Reshaping a nanobody against a bacterial DUF503 protein

The starting design was a 121-residue nanobody that had no reliably predicted position on its target, a bacterial DUF503 domain-containing protein. All structures and binding effects described here were inferred by computation, not observed in experiments.

Target sequence: MKYCVGVLRVTLHLPHSHSLKERRSAVSSAKERLKSKFNLSIFEEPTESWQICNLAIACVGESETRVDQALRNSLNELEKDDRLSVLSPSVEYYV

Starting nanobody sequence: QVQLVESGGGLVQPGGSLRLSCAASGIILSDYDVGWYRQAPGKQRELVARSKIDGSTEYADSVKGRFTISRDNDKSTVYLQMNSLKPEDTAVYYCNIRRYIPDPGITISSWGQGTQVTVSS

Here is the predicted structure of the unmutated complex.
Amino acid sequence: MKYCVGVLRVTLHLPHSHSLKERRSAVSSAKERLKSKFNLSIFEEPTESWQICNLAIACVGESETRVDQALRNSLNELEKDDRLSVLSPSVEYYV
Amino acid sequence: QVQLVESGGGLVQPGGSLRLSCAASGIILSDYDVGWYRQAPGKQRELVARSKIDGSTEYADSVKGRFTISRDNDKSTVYLQMNSLKPEDTAVYYCNIRRYIPDPGITISSWGQGTQVTVSS
Repeated sequence: MKYCVGVLRVTLHLPHSHSLKERRSAVSSAKERLKSKFNLSIFEEPTESWQICNLAIACVGESETRVDQALRNSLNELEKDDRLSVLSPSVEYYV
Repeated sequence: QVQLVESGGGLVQPGGSLRLSCAASGIILSDYDVGWYRQAPGKQRELVARSKIDGSTEYADSVKGRFTISRDNDKSTVYLQMNSLKPEDTAVYYCNIRRYIPDPGITISSWGQGTQVTVSS
């Protein structure tokens, strides 16, 4: 049976966040929006920064094409969020 | 769909040689940086050798002078010639391809499933 696993890694910059609470709220909102639209597993690295958040977003699917669609659409959703800037995105596929 | 199939691993005596191959399908290999990584039990995966699209190569200090990466873009195949093998070279060796896309600014990479190299002492 053929399958593909892909992991999108992003660094999120929140230039207007003034507290850990404000950052947590924005990031949690973004994660919930992604999970509502796509079948993903999301890990957020612990950090003390008010303005930086690192996420690992995993997707498994029948093919690289379907995994790529989900992950690139997830990236687009993050880039649409005015509270966030996406830095240095990368995708790794395990084939 | 991208596929990376490593081959050429096996059991070899210290001082021996092996040639690893990685057949890469579903891509235009000349658009990618290519590399070999390895992972020994209980250790993190480490870079062994990389061949960049600009023609440059890089090697881990531990393999310089013993290992040579090469590629054949027409056959869509990446190679690692391993000479003077040592027990510490024992690991699973993984083929990796990597590409940076400036618009929108994303790095894309793919990993094969690996091939075991065992150097018995």

Numbering runs sequentially along each chain and follows no antibody scheme. Each step made replacements in the running best, initially the starting design, and only improvements were carried forward.

The binder bearing Ile108Tyr was predicted to underperform the running best. This replacement put a phenol ring in CDR3, the third binding loop, but the binder's placement stayed uncertain, so no contact could explain the result.

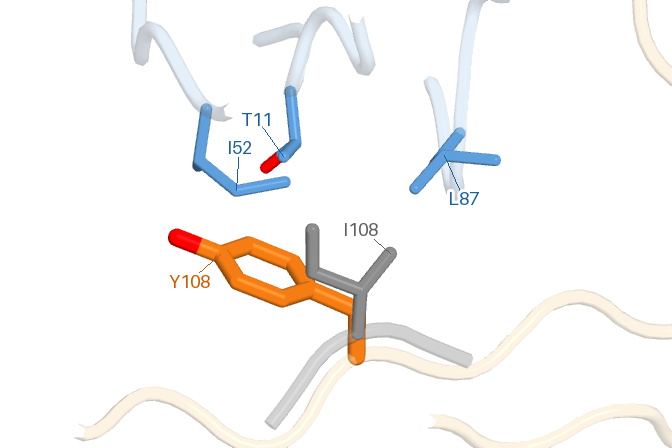
Ile108Tyr near target Thr11, Ile52 and Leu87, with the old binder overlaid on the new pose (old side chain gray, new orange, target residues blue). Throughout, dashed lines are the polar contacts of just the one model drawn; the text follows the consensus of the predictions, so the two can differ.

Relative to the running best, Gly105Leu/Ile106Val weakened the modelled association. Adding hydrophobic bulk at one CDR3 position while trimming its neighbor produced no dependable binding arrangement.

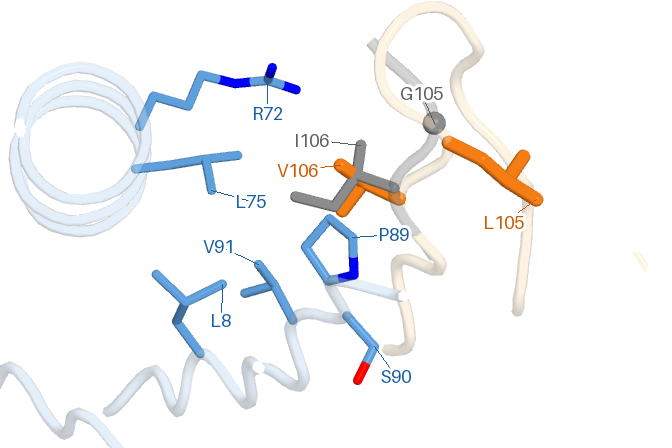
Gly105Leu/Ile106Val beside target Arg72, Leu75, Pro89 and Val91.

Per the model, Arg98Glu/Ser109Phe probably lowered affinity. It reversed a charge and added an aromatic ring in CDR3, yet the binder still had no definite site.

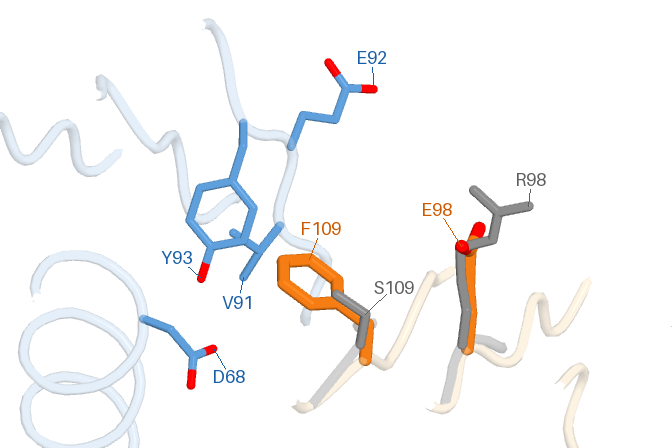
Arg98Glu/Ser109Phe with target Asp68, Val91, Glu92 and Tyr93, the old binder overlaid on the new pose.

Ile106Leu gave a worse predicted binder. Moving the branch point of this CDR3 side chain preserved its size and hydrophobicity, and left the interface unresolved.

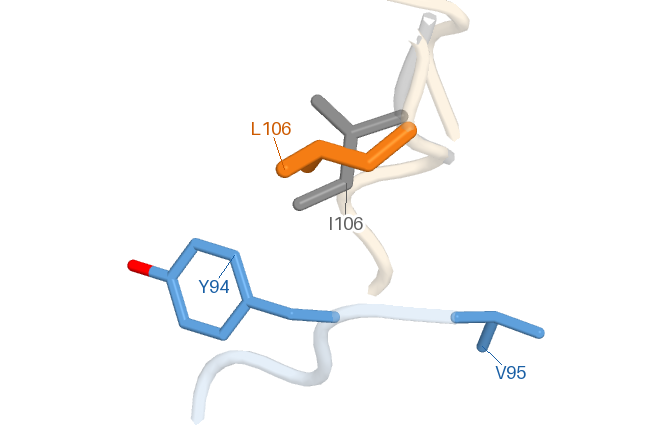
Ile106Leu near target Tyr94 and Val95, the old binder superimposed on the new pose.

Put simply, Gly105Arg/Ser110Thr was expected to make the binder stick less tightly. CDR3 acquired a positive charge and a methyl group, without any trustworthy contacts to interpret.

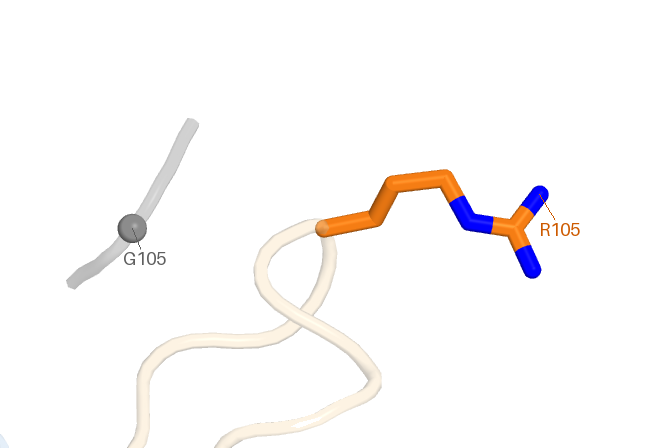
Gly105Arg with the old binder overlaid on the new pose and no target residue near enough to draw.

The binder bearing Pro104Trp/Ser109Ile fell behind the running best in the predictions. Exchanging a rigid proline and a small polar serine for large hydrophobic residues did not settle CDR3 on the target.

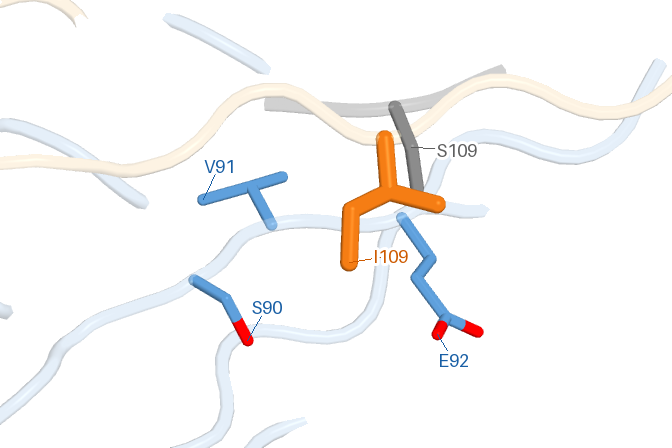
Ser109Ile beside target Ser90, Val91 and Glu92.

Compared with the running best, Gly105Phe weakened the computed association. Phenylalanine may have restricted a bend that glycine allowed in CDR3, although the placement was too uncertain to tell.

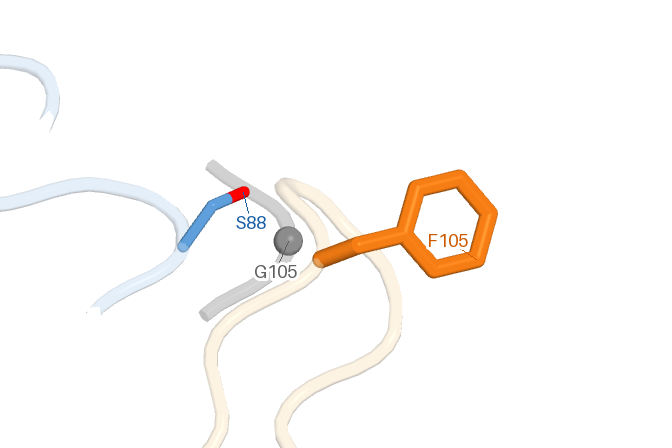
Gly105Phe near target Ser88, the old binder superimposed on the new pose.

Per the model, Ile108Tyr/Ser110Val probably boosted affinity greatly, and both replacements were kept. The previously unplaced CDR3 now lay along a target strand. Binder Tyr108 hydrogen-bonded to Glu64 on a target helix and rested against target Val91 and Tyr93, while binder Val110 met target Tyr93 and Val95. Because Ile108Tyr alone had fared worse, Ser110Val made the difference in that background, plausibly by covering a hydrophobic patch that serine suited poorly. Valine was not tested alone.

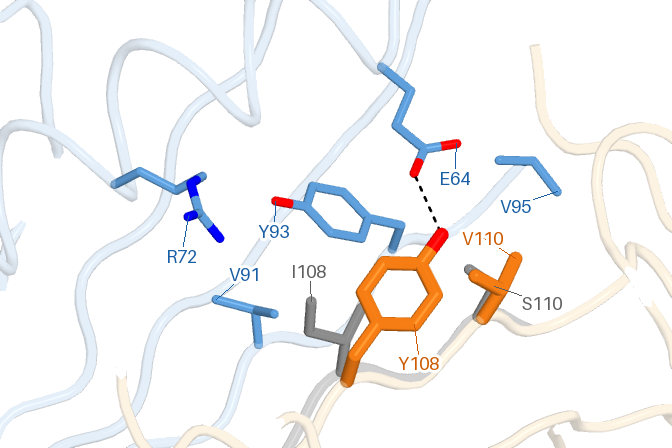
Ile108Tyr/Ser110Val with target Glu64, Val91, Tyr93 and Val95.

Gly105Pro/Tyr108Phe gave a far worse predicted binder. Lacking the hydroxyl, binder Phe108 lost the hydrogen bond to target Glu64, and it kept its packing with Tyr93 but not Val91. Binder position 105 only grazed target Pro89 before and after. The missing hydrogen bond was a likely cause, but proline could also have strained the loop.

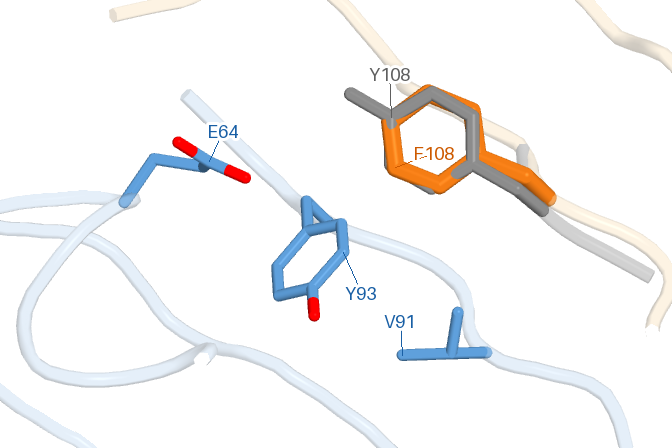
Tyr108Phe beside target Glu64, Val91 and Tyr93.

In short, Arg98Lys/Ile106Leu was predicted to make the binder stick more tightly, and this became the running best. CDR3 position 98 had no lasting target contact with either side chain. Binder Leu106 kept isoleucine's contacts with target Pro89 and Val91, and traded Ser90 for Arg72 on the helix. Its shape may have fitted better, but this step could not separate the two replacements. Ile106Leu alone had hurt the starting design, so any benefit depended on context.

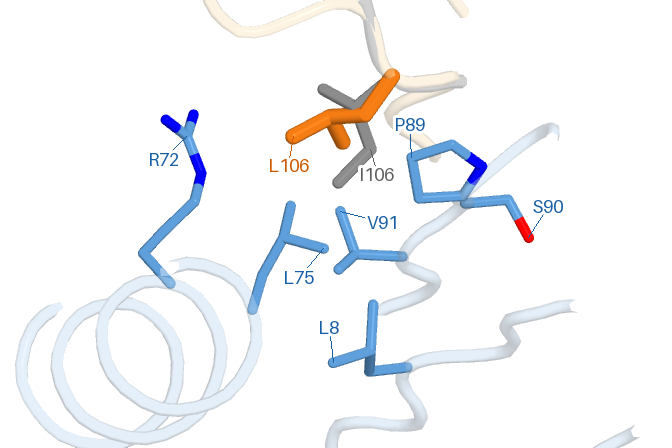
Ile106Leu among target Arg72, Leu75, Pro89, Ser90 and Val91.

The binder bearing Tyr108Ser/Val110Ile was computed to underperform the running best. Binder Ser108 lost the bond to target Glu64 and merely brushed Val91 and Tyr93, whereas binder Ile110 preserved the packing with target Tyr93 and Val95. Elsewhere, binder Trp111 gained a hydrogen bond to target Glu92, and binder Leu106 left target Arg72. Removing the tyrosine seemed the likeliest cost.

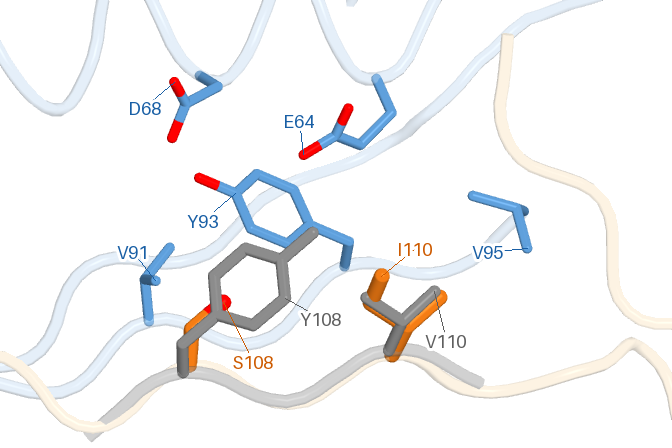
Tyr108Ser/Val110Ile with target Glu64, Val91, Tyr93 and Val95.

Relative to the running best, Gly105Ala/Thr107Ser sharply weakened the predicted association. In CDR3, Ser107 retained threonine's backbone hydrogen bonds with target Pro89 and Val91 and its contact with Ser90. Binder Ala105, like glycine, hardly reached target Pro89. Only the contact between binder Leu106 and target Arg72 disappeared, which scarcely explained so large a drop. Perhaps the loop needed glycine's flexibility, threonine's preference for strand conformations, or both.

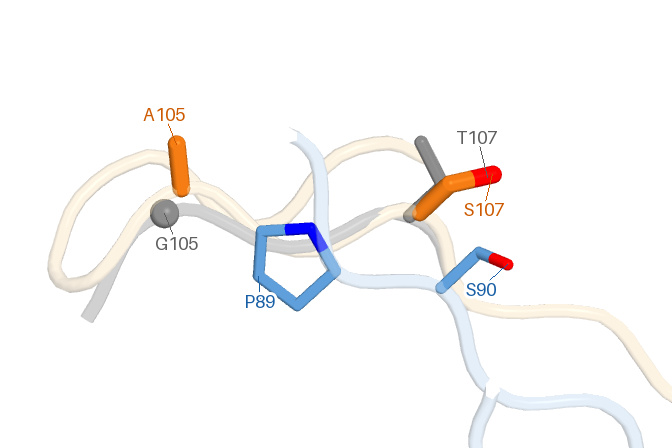
Gly105Ala/Thr107Ser beside target Pro89 and Ser90.

Per the model, Tyr108Glu probably lowered affinity a great deal. Where tyrosine had engaged target Glu64, Val91 and Tyr93, the variant could no longer be placed reliably. Glutamate removed the aromatic surface and would have brought a negative charge near target Glu64 and Asp68, suggesting repulsion on top of lost packing.

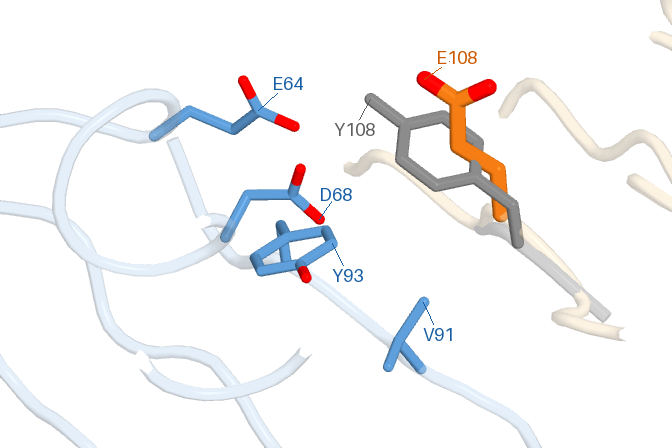
Tyr108Glu overlaid on the earlier design's pose, with target Glu64, Asp68, Val91 and Tyr93.

Val34Ala/Ile101Glu gave a better predicted binder, and both replacements were carried forward. In CDR3, Ile101 had only skimmed target Arg72, but Glu101 formed a salt bridge with it, while binder Leu106 gave up its contact with that arginine. Position 34, in CDR1, made no consistent target contact before or after. Charge pairing was the natural explanation, though an indirect contribution from alanine remained possible.

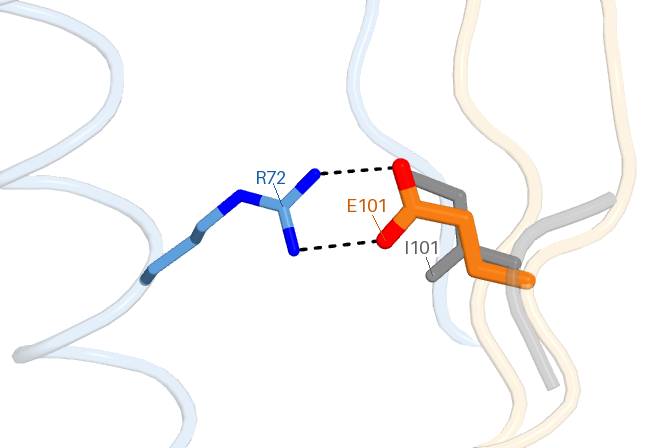
Ile101Glu beside target Arg72.

Put simply, Leu106His was expected to make the binder stick far less tightly. Leucine had nestled against target Pro89, Ser90 and Val91, and with histidine the binder lost its well-defined position altogether. A flat, polar imidazole presumably suited this largely nonpolar spot poorly.

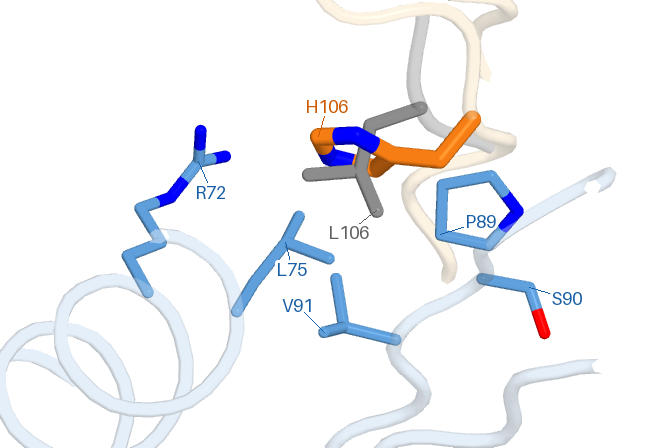
Leu106His overlaid on the earlier design's pose, with target Arg72, Leu75, Pro89, Ser90 and Val91.

The binder bearing Val110Met was predicted to outperform the running best and took its place. Valine had touched target Tyr93 and Val95, whereas methionine kept only Tyr93, and the framework contacts shifted. Binder Trp111 gained packing and a hydrogen bond with target Glu92 but lost its backbone bond to Val95. Binder Gln113 now lay against target Val95, and binder Leu4 no longer did. The benefit may have come from this rearrangement around a longer, more flexible side chain.

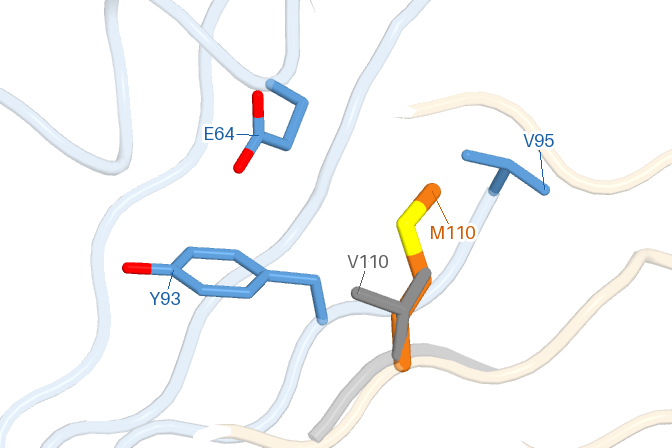
Val110Met with target Glu64, Tyr93 and Val95.

Relative to the running best, Glu101Leu/Ser109Tyr greatly weakened the modelled association. At binder position 101, the salt bridge to target Arg72 gave way to a glancing contact. Binder Tyr109 kept serine's backbone bonds with target Val91 and Tyr93 and its packing on Glu92, and also reached Ser90. Binder Trp111 regained its backbone bond to target Val95 but let go of Glu92, and binder Val2 lost its packing against target Glu64. Either the lost charge pair or the added bulk could have been responsible.

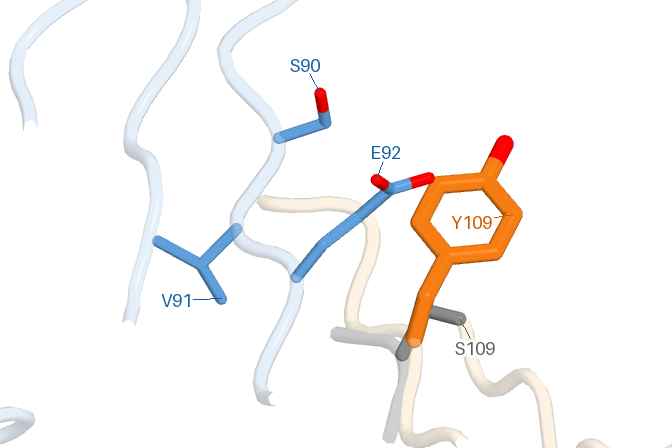
Ser109Tyr beside target Ser90, Val91 and Glu92.

The best design overall carried Val34Ala/Arg98Lys/Ile101Glu/Ile106Leu/Ile108Tyr/Ser110Met. It was predicted to bind far better than the starting design, through a confidently modelled interface.

Final nanobody sequence: QVQLVESGGGLVQPGGSLRLSCAASGIILSDYDAGWYRQAPGKQRELVARSKIDGSTEYADSVKGRFTISRDNDKSTVYLQMNSLKPEDTAVYYCNIKRYEPDPGLTYSMWGQGTQVTVSS

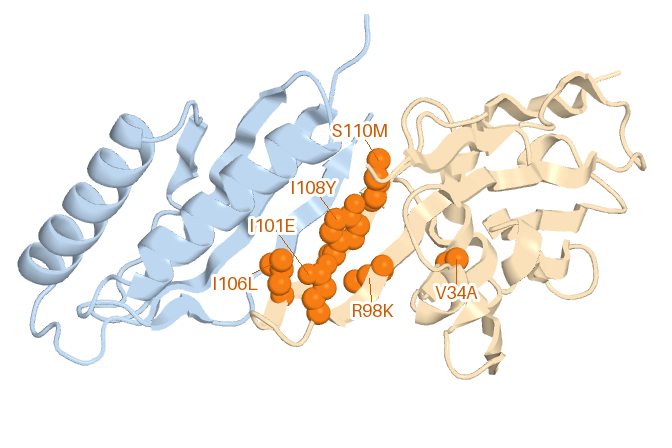
The final complex, with the target pale blue, the binder pale orange and side chains differing from the start shown as orange spheres.

The predictions favored a binder that paired its backbone with the target's stretch from Pro89 to Tyr93, here through binder Thr107, Ser109 and Trp111. Around this pairing, they favored tyrosine at binder position 108, offering a ring to target Val91 and Tyr93 and a hydroxyl to Glu64. They also favored a hydrophobic residue at binder position 110, preferably methionine, an aliphatic one such as leucine at 106, and apparently an acidic one at 101 facing target Arg72. The binder's framework completed the interface, with Gln1 and Val2 against target Glu64, Trp111 against target Glu92 and Tyr94, and Gln113 against target Val95.

The predictions disfavored glutamate at binder position 108 and histidine at 106, and every variant that gave up Tyr108 fell behind. So did all those that replaced binder Gly105, shortened Thr107 or enlarged Ser109, although most of that evidence came from paired replacements whose separate effects remained unknown.